Shaping a minibinder against bacterial cytidine deaminase

A phenylalanine near the N-terminus of bacterial cytidine deaminase marked one end of the target site, which ran along a helix and a neighboring strand. An 82-residue minibinder began with its helices 2 and 4 against that helix and a loop paired with the strand.

Target sequence: MKFKIETLTTLAIGAREKAYAPYSHHPVGAAIVSDSGNVYTGCNVENAAYPLGTCAERNAVAGMIGSDGLQRITTVIIAGPGKHACPPCGGCRQVLREFATDDTQIICCDMNGDITLKTTLGELLPHSFGPDNLEKEIIGTTDGA

Starting binder: GREEKIRRLFERIREAAEELGMDEDDALALAREIGNAYDPEFTAALRREFPGASDVFNVAKYSDEQLARFLRLVREELRELR

Computed backbone of the complex, before any changes:
């Protein structure tokens, strides 16, 4: 039951160790799991021009798309530096929403890999705006018909 | 030296993959990512030795027991490497 989670938290922690966070001293790692079972990792990369920094989750998503193209995210693991949960910020929740569903699991772990938060994207971003909100006027969808 | 220990660790990882029924390339990819958490020097060495290995690991191909046993083995070997 916890064995896949322990592997995933380990991967997220490994990603955190590569983070570039000299300004906040708040390194974060992420591991995302696609619906094919592939795992993609990312870490936050800060910038001296603070608004140009990128979060771990966004970088993991970029890696997923860059490696294998469009996929759906089923699970997100986020490893922060301290003992408290490091949930995704609001912007990162929206980045995830583009490729995920309300049921996508969000799991945060502490510096040792212990689970600090287990929730869903739908709970973190209720009534969200996503691709389905733009599809009302699209005829001939890609559902294979 | 340390270089020889790392080479022996690569062989132990390959042996563990065979014993656990894991694909060798998958096992090396997973070990590399685990190393990021425990020994970045090992991870760098593995990346140099196996540059063609996939950066992507599929967790759904393996059981919880396979992954847990592999994780424990790699952690123990990395601790011994230090």
């Amino acid at each position: 039951m916890k064995f896949k989670i322990e592997t995933l938290t380990t991967l997220a922690i490994g990603a955190r160790e590569k983070a570039y966070a000299p300004y906040s001293h708040h390194p974060v790692g992420a591991a995302i799991v696609s619906d094919s079972g592939n795992v993609y990792t990312g870490c936050n990369v800060e910038n001296a021009a603070y608004p140009l920094g990128t979060c771990a989750e966004r970088n993991a998503v970029a890696g997923m798309i860059g490696s294998d193209g469009l996929q759906r995210i089923t699970t997100v693991i986020i490893a922060g530096p301290g003992k408290h949960a490091c949930p995704p910020c609001g912007g990162c929740r929206q980045v995830l929403r583009e490729f995920a569903t309300d049921d996508t699991q969000i799991i945060c772990c502490d510096m040792n890999g212990d689970i600090t938060l287990k929730t869903t994207l739908g709970e973190l971003l209720p009534h969200s705006f996503g691709p389905d909100n733009l599809e009302k006027e699209i005829i001939g969808t890609t559902d294979g018909a | 030296g340390r270089e020889e220990k790392i080479r022996r660790l690569f062989e132990r990882i390959r042996e563990a993959a065979e014993e656990l029924g894991m694909d060798e390339d998958d096992a090396l990819a997973l070990a590399r990512e685990i190393g990021n958490a425990y020994d970045p020097e090992f991870t760098a060495a593995l990346r140099r030795e196996f540059p063609g290995a996939s950066d992507v690991f599929n967790v759904a191909k393996y059981s919880d027991e396979q992954l847990a046993r592999f994780l424990r083995l790699v952690r123990e070997e990395l601790r011994e490497l230090r």

All structures, and all judgments of whether binding rose, fell or held, were computed rather than measured. Each round made substitutions in the baseline, the best binder so far.

Round 1 combined E33->A in helix 2, where glutamate lay against target L11, with V56->I in the loop, where valine touched target N38 and Y40. The pair scored above the starting design and became the baseline. Both new residues kept the same partners. Removing a charge beside leucine or adding nonpolar surface beside tyrosine could have helped.

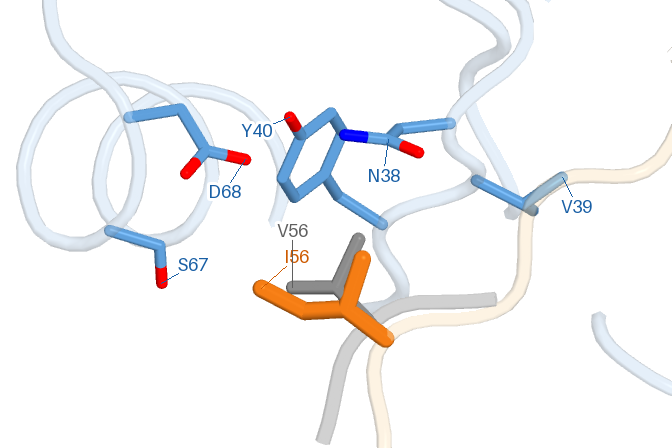
V56->I near target N38 and Y40, with the old side chain gray, the new one orange and target residues blue. In every panel, a dashed line is a polar contact in that particular model; only those that persist from model to model count as bonds in the text.

Round 2 tried I56->W, beside target N38 and Y40, and L67->T in helix 4, where leucine met target K4. This was a far poorer predicted binder, with no reliable placement on the target. Tryptophan may have been too bulky, or threonine too short and polar.

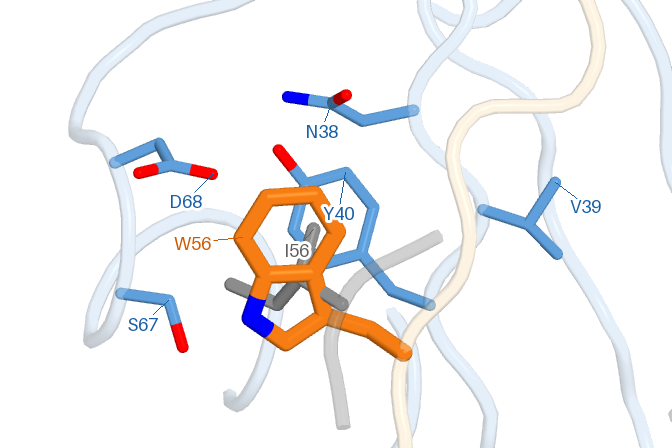
I56->W near target N38, V39 and Y40.

Round 3 paired A33->I, facing target L11, with L71->S, where leucine rested on target E6 and T10. The variant scored far below the baseline, and its position was uncertain. A branched residue might have crowded helix 2, while serine offered helix 4 little nonpolar surface.

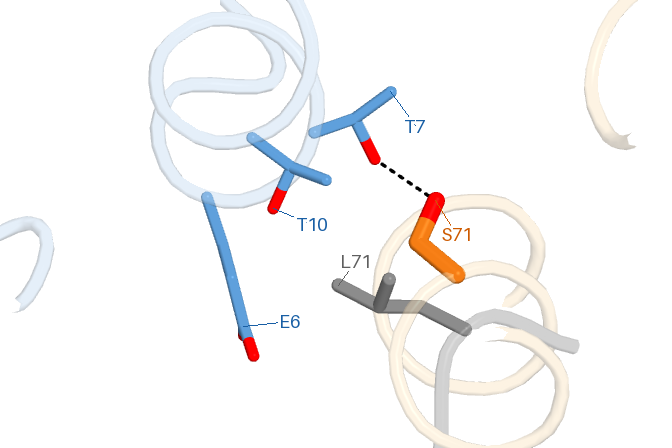
L71->S near target E6, T7 and T10.

Round 4 made A37->L, where alanine touched target I13. The substitution was predicted to be neutral and was not kept. Leucine still met I13; binder L30 reached target L11 and binder F57 reached target T7 and L11, while binder L71 left target T10. Extra hydrophobic bulk apparently brought no net benefit.

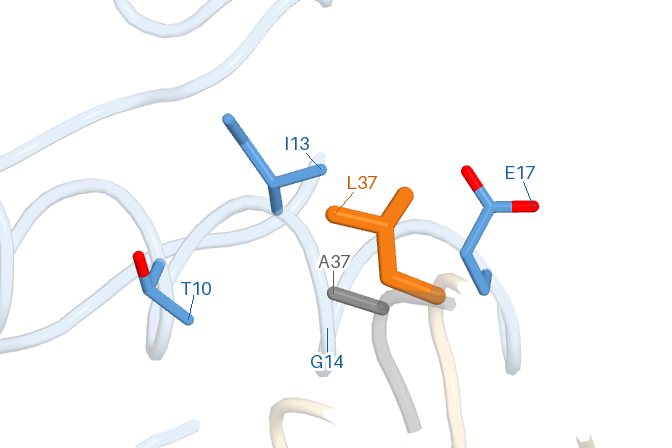
A37->L near target T10, I13 and E17.

Round 5 changed the same alanine beside target I13 with A37->R. This gave a better predicted binder and a new baseline. Arginine retained I13, lay against target T10, and hydrogen-bonded to T10 and the backbone of target M111 and N112. Binder D64 also gained hydrogen bonds to the backbone of target K2 and F3. Since leucine had made little difference, arginine's long reach and polar tip probably mattered.

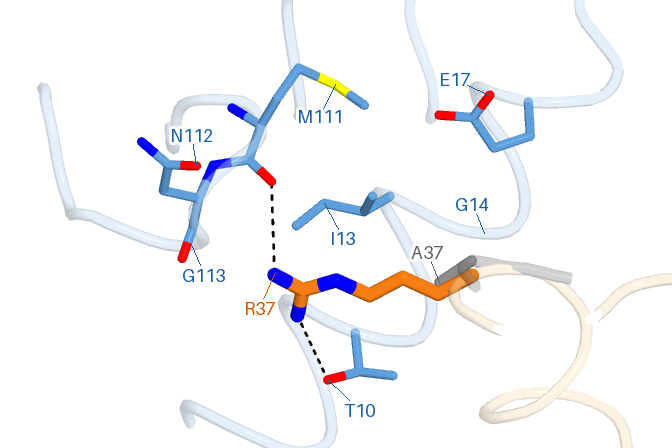
A37->R near target T10, I13, M111 and N112.

Round 6 tested A33->V alone, opposite target L11. It was predicted to be strongly deleterious, and no dependable complex emerged. The longer glutamate had fitted here, so the likely problem was valine's branching next to the backbone, which suits helices and tight contacts poorly.

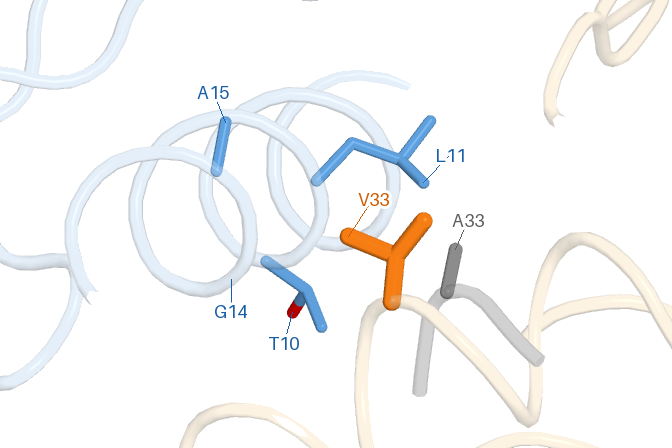
A33->V near target T10, L11 and G14.

Round 7 introduced N58->L in the loop, where asparagine touched target G37 and hydrogen-bonded to target N38 and the S36 backbone. The design scored far below the baseline and could not be placed with confidence. Leucine is similar in size but its side chain cannot form those bonds, suggesting that they anchored the loop.

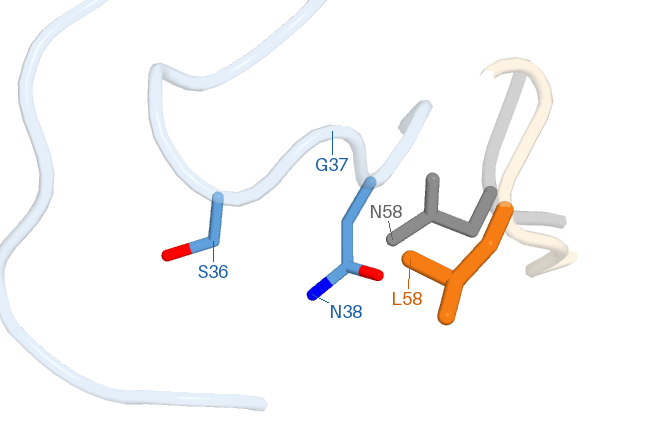
N58->L near target S36, G37 and N38.

Round 8 combined the reversal A33->E, against target L11, with F57->I, where the backbone paired with target V39. The result was a much poorer predicted binder. Both contacts survived, and E33 added a salt bridge to target K18. Binder D64 gained one to target K4 but lost its contacts with target M1 and the K2 backbone. These changes did not clearly explain so large a drop.

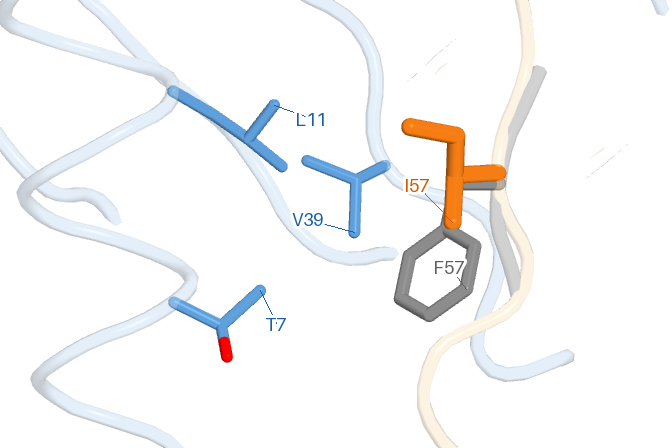
F57->I near target T7, L11 and V39.

Round 9 made R37->L, where arginine engaged target T10, I13, M111 and N112, and L67->V, where leucine lay on target F3 and K4. Together they scored far below the baseline. L37 kept only I13, V67 shifted to target T7, and binder D64 lost its hydrogen bonds to the target backbone from K2 to K4. Both helices had probably lost anchoring.

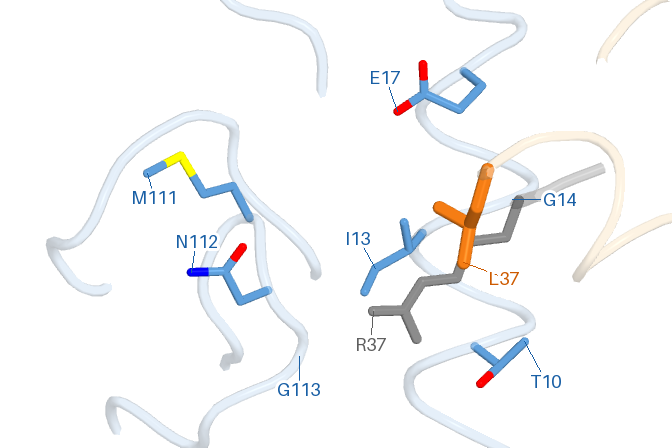
R37->L near target T10, I13, M111 and N112.

Round 10 joined V59->I with A68->E. Valine had touched target K4 and V39 and paired with the target G37 backbone, while alanine sat on target F3. The combination was predicted to be beneficial and was carried forward. I59 kept those contacts and added target T7 and L8, and E68 stayed on F3. Better filling between the target's helix and strand was a plausible cause, though neither substitution was tested alone.

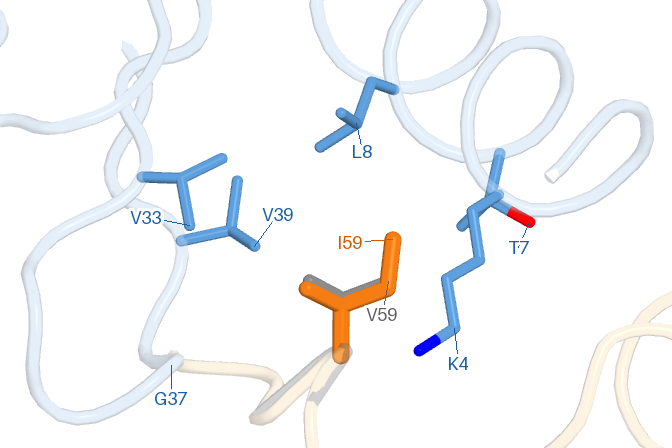
V59->I near target K4, T7, L8 and V39.

Round 11 tried I34->R, where isoleucine rested on target T10, and the reversal E68->A, beside target F3. This scored far below the baseline. Both contacts remained and R34 formed a salt bridge with target E6, but binder N36 left target G14, binder R37 no longer nestled against T10, and binder D64 lost its bond to the target K2 backbone. Those losses, or removing the glutamate, may have outweighed the new charge pair.

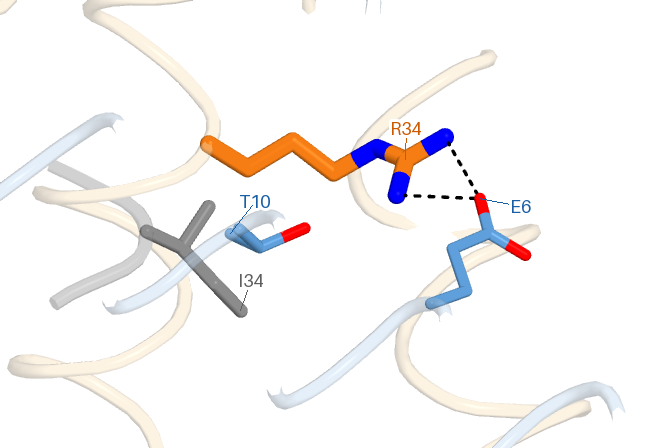
I34->R near target E6 and T10.

Round 12 made L71->W, where leucine contacted target F3 and E6. The variant was a poorer predicted binder. Tryptophan kept both partners, spread onto target T7 and T10, and hydrogen-bonded to T7. The added contacts did not explain the decline, although the large ring may have fitted awkwardly.

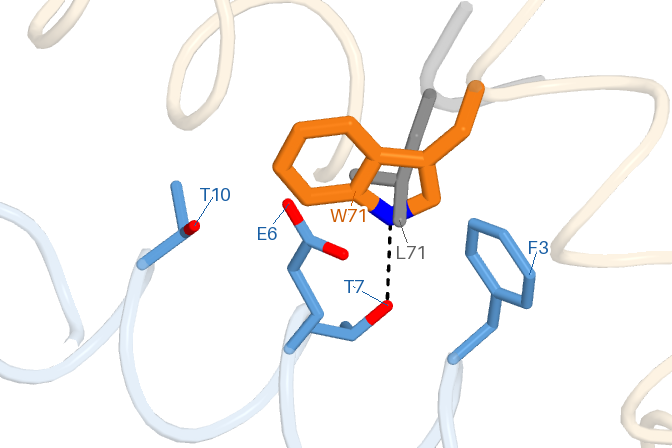
L71->W near target F3, E6, T7 and T10.

Round 13 brought L30->N and A33->S to helix 2, whose leucine and alanine met target T7 and L11, respectively. They were predicted to be strongly deleterious, leaving the binder's placement unresolved. Burying polar groups without good partners is costly, which may have applied at either position.

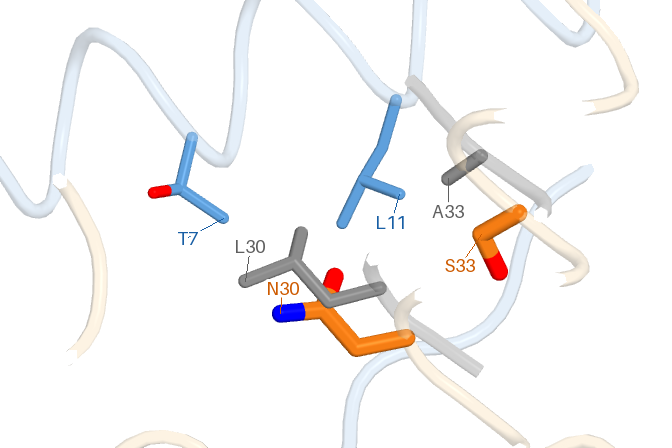
A33->S and L30->N near target T7 and L11.

Round 14 paired A29->V, at a position with no consistent target contact, with I34->R, facing target T10. The design scored below the baseline. V29 only grazed target L11. R34 kept T10, hydrogen-bonded to it and formed a salt bridge with target E6, while binder R37 lost its packing against T10 and its bond to target N112. The neighboring arginines may have competed for space.

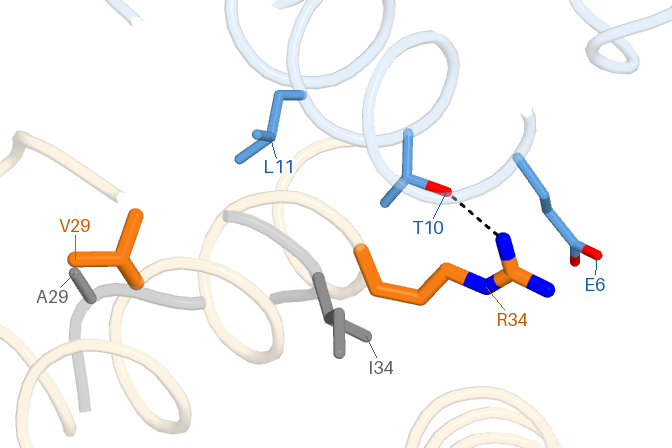
I34->R and A29->V near target E6, T10 and L11.

Round 15 introduced L30->Q, where leucine touched target T7, and I56->Q, where isoleucine touched target N38 and Y40. A far poorer predicted binder resulted, without a trustworthy arrangement of the chains. One or both positions probably needed a nonpolar side chain.

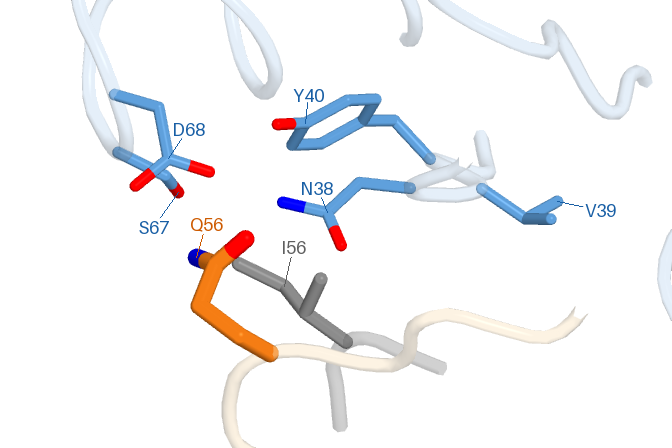
I56->Q near target N38 and Y40, with the variant laid onto the earlier design's pose.

Round 16 combined I34->K, against target T10, with L71->I, against target F3 and E6. The pair scored far below the baseline. K34 kept T10 and formed a salt bridge with E6, but I71 lost F3, and binder N36, R37 and I59 lost packing against target G14, T10 and L8, respectively. Again, a charge pair with E6 seemed unable to offset disturbed packing.

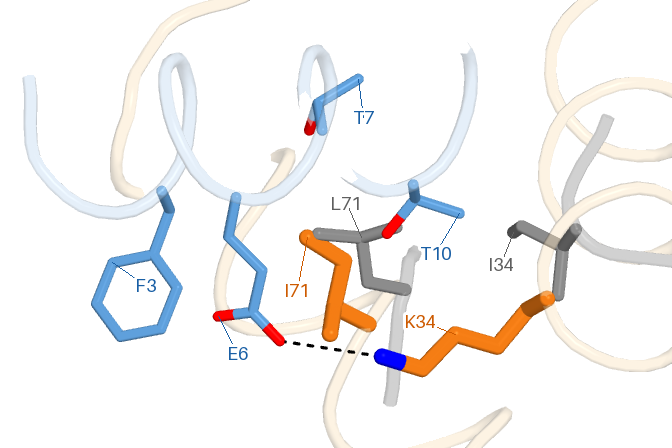
L71->I and I34->K near target F3, E6 and T10.

Round 17 made N36->D, where asparagine touched target G14, and R37->A, where arginine engaged target T10, I13 and N112. The combination was predicted to be neutral, so the baseline stood. D36 kept G14 and formed a salt bridge with target K18, A37 touched only I13, and binder R75 gained a hydrogen bond to T10. The new polar contacts may have compensated for the missing arginine.

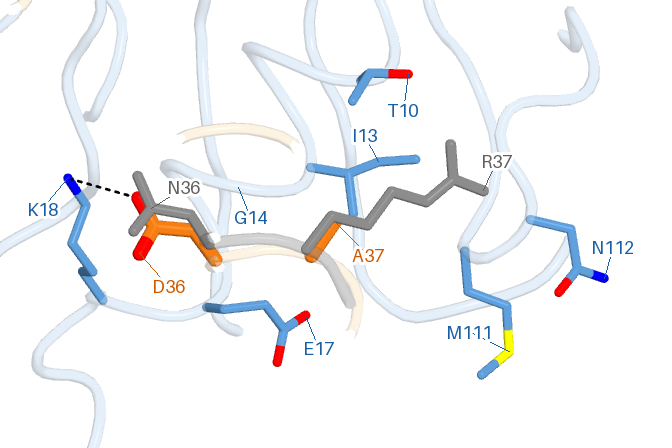
R37->A and N36->D near target T10, I13, G14 and K18.

The best design overall came from round 10. It carried E33->A, A37->R, V56->I, V59->I and A68->E, and was a far better predicted binder than the start, with a confidently modelled interface.

Final binder: GREEKIRRLFERIREAAEELGMDEDDALALARAIGNRYDPEFTAALRREFPGASDIFNIAKYSDEQLERFLRLVREELRELR

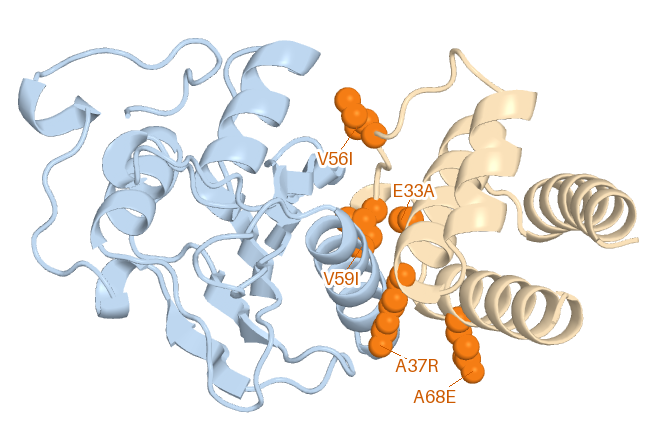
The final complex, with the target pale blue, the binder pale orange and side chains that differ from the start as orange spheres.

Along the target strand, the predictions favored a binder loop whose backbone at positions 57 and 59 paired with target V39 and G37. Its preferred side chains were a hydrogen-bonding asparagine at 58, phenylalanine at 57, and isoleucines at 56 and 59, the latter reaching toward target T7 and L8.

Along the target helix, they favored nonpolar binder residues at 30 and 34, alanine at 33 against target L11, and arginine at 37 linking target T10 to the N112 backbone, with binder D36 plus A37 a comparable alternative. In helix 4, the favored design had D64 bonded to the target's N-terminal backbone, L67, E68 and L71 around target F3, and R75 paired with target E6.

The clearest things to avoid, each predicted to be deleterious alone, were valine at binder position 33, leucine at 58 and tryptophan at 71. Paired substitutions also argued, less directly, against polar residues at 30, very large or polar ones at 56, shorter branched ones at 67, and positive charge at 34, even when it formed a salt bridge.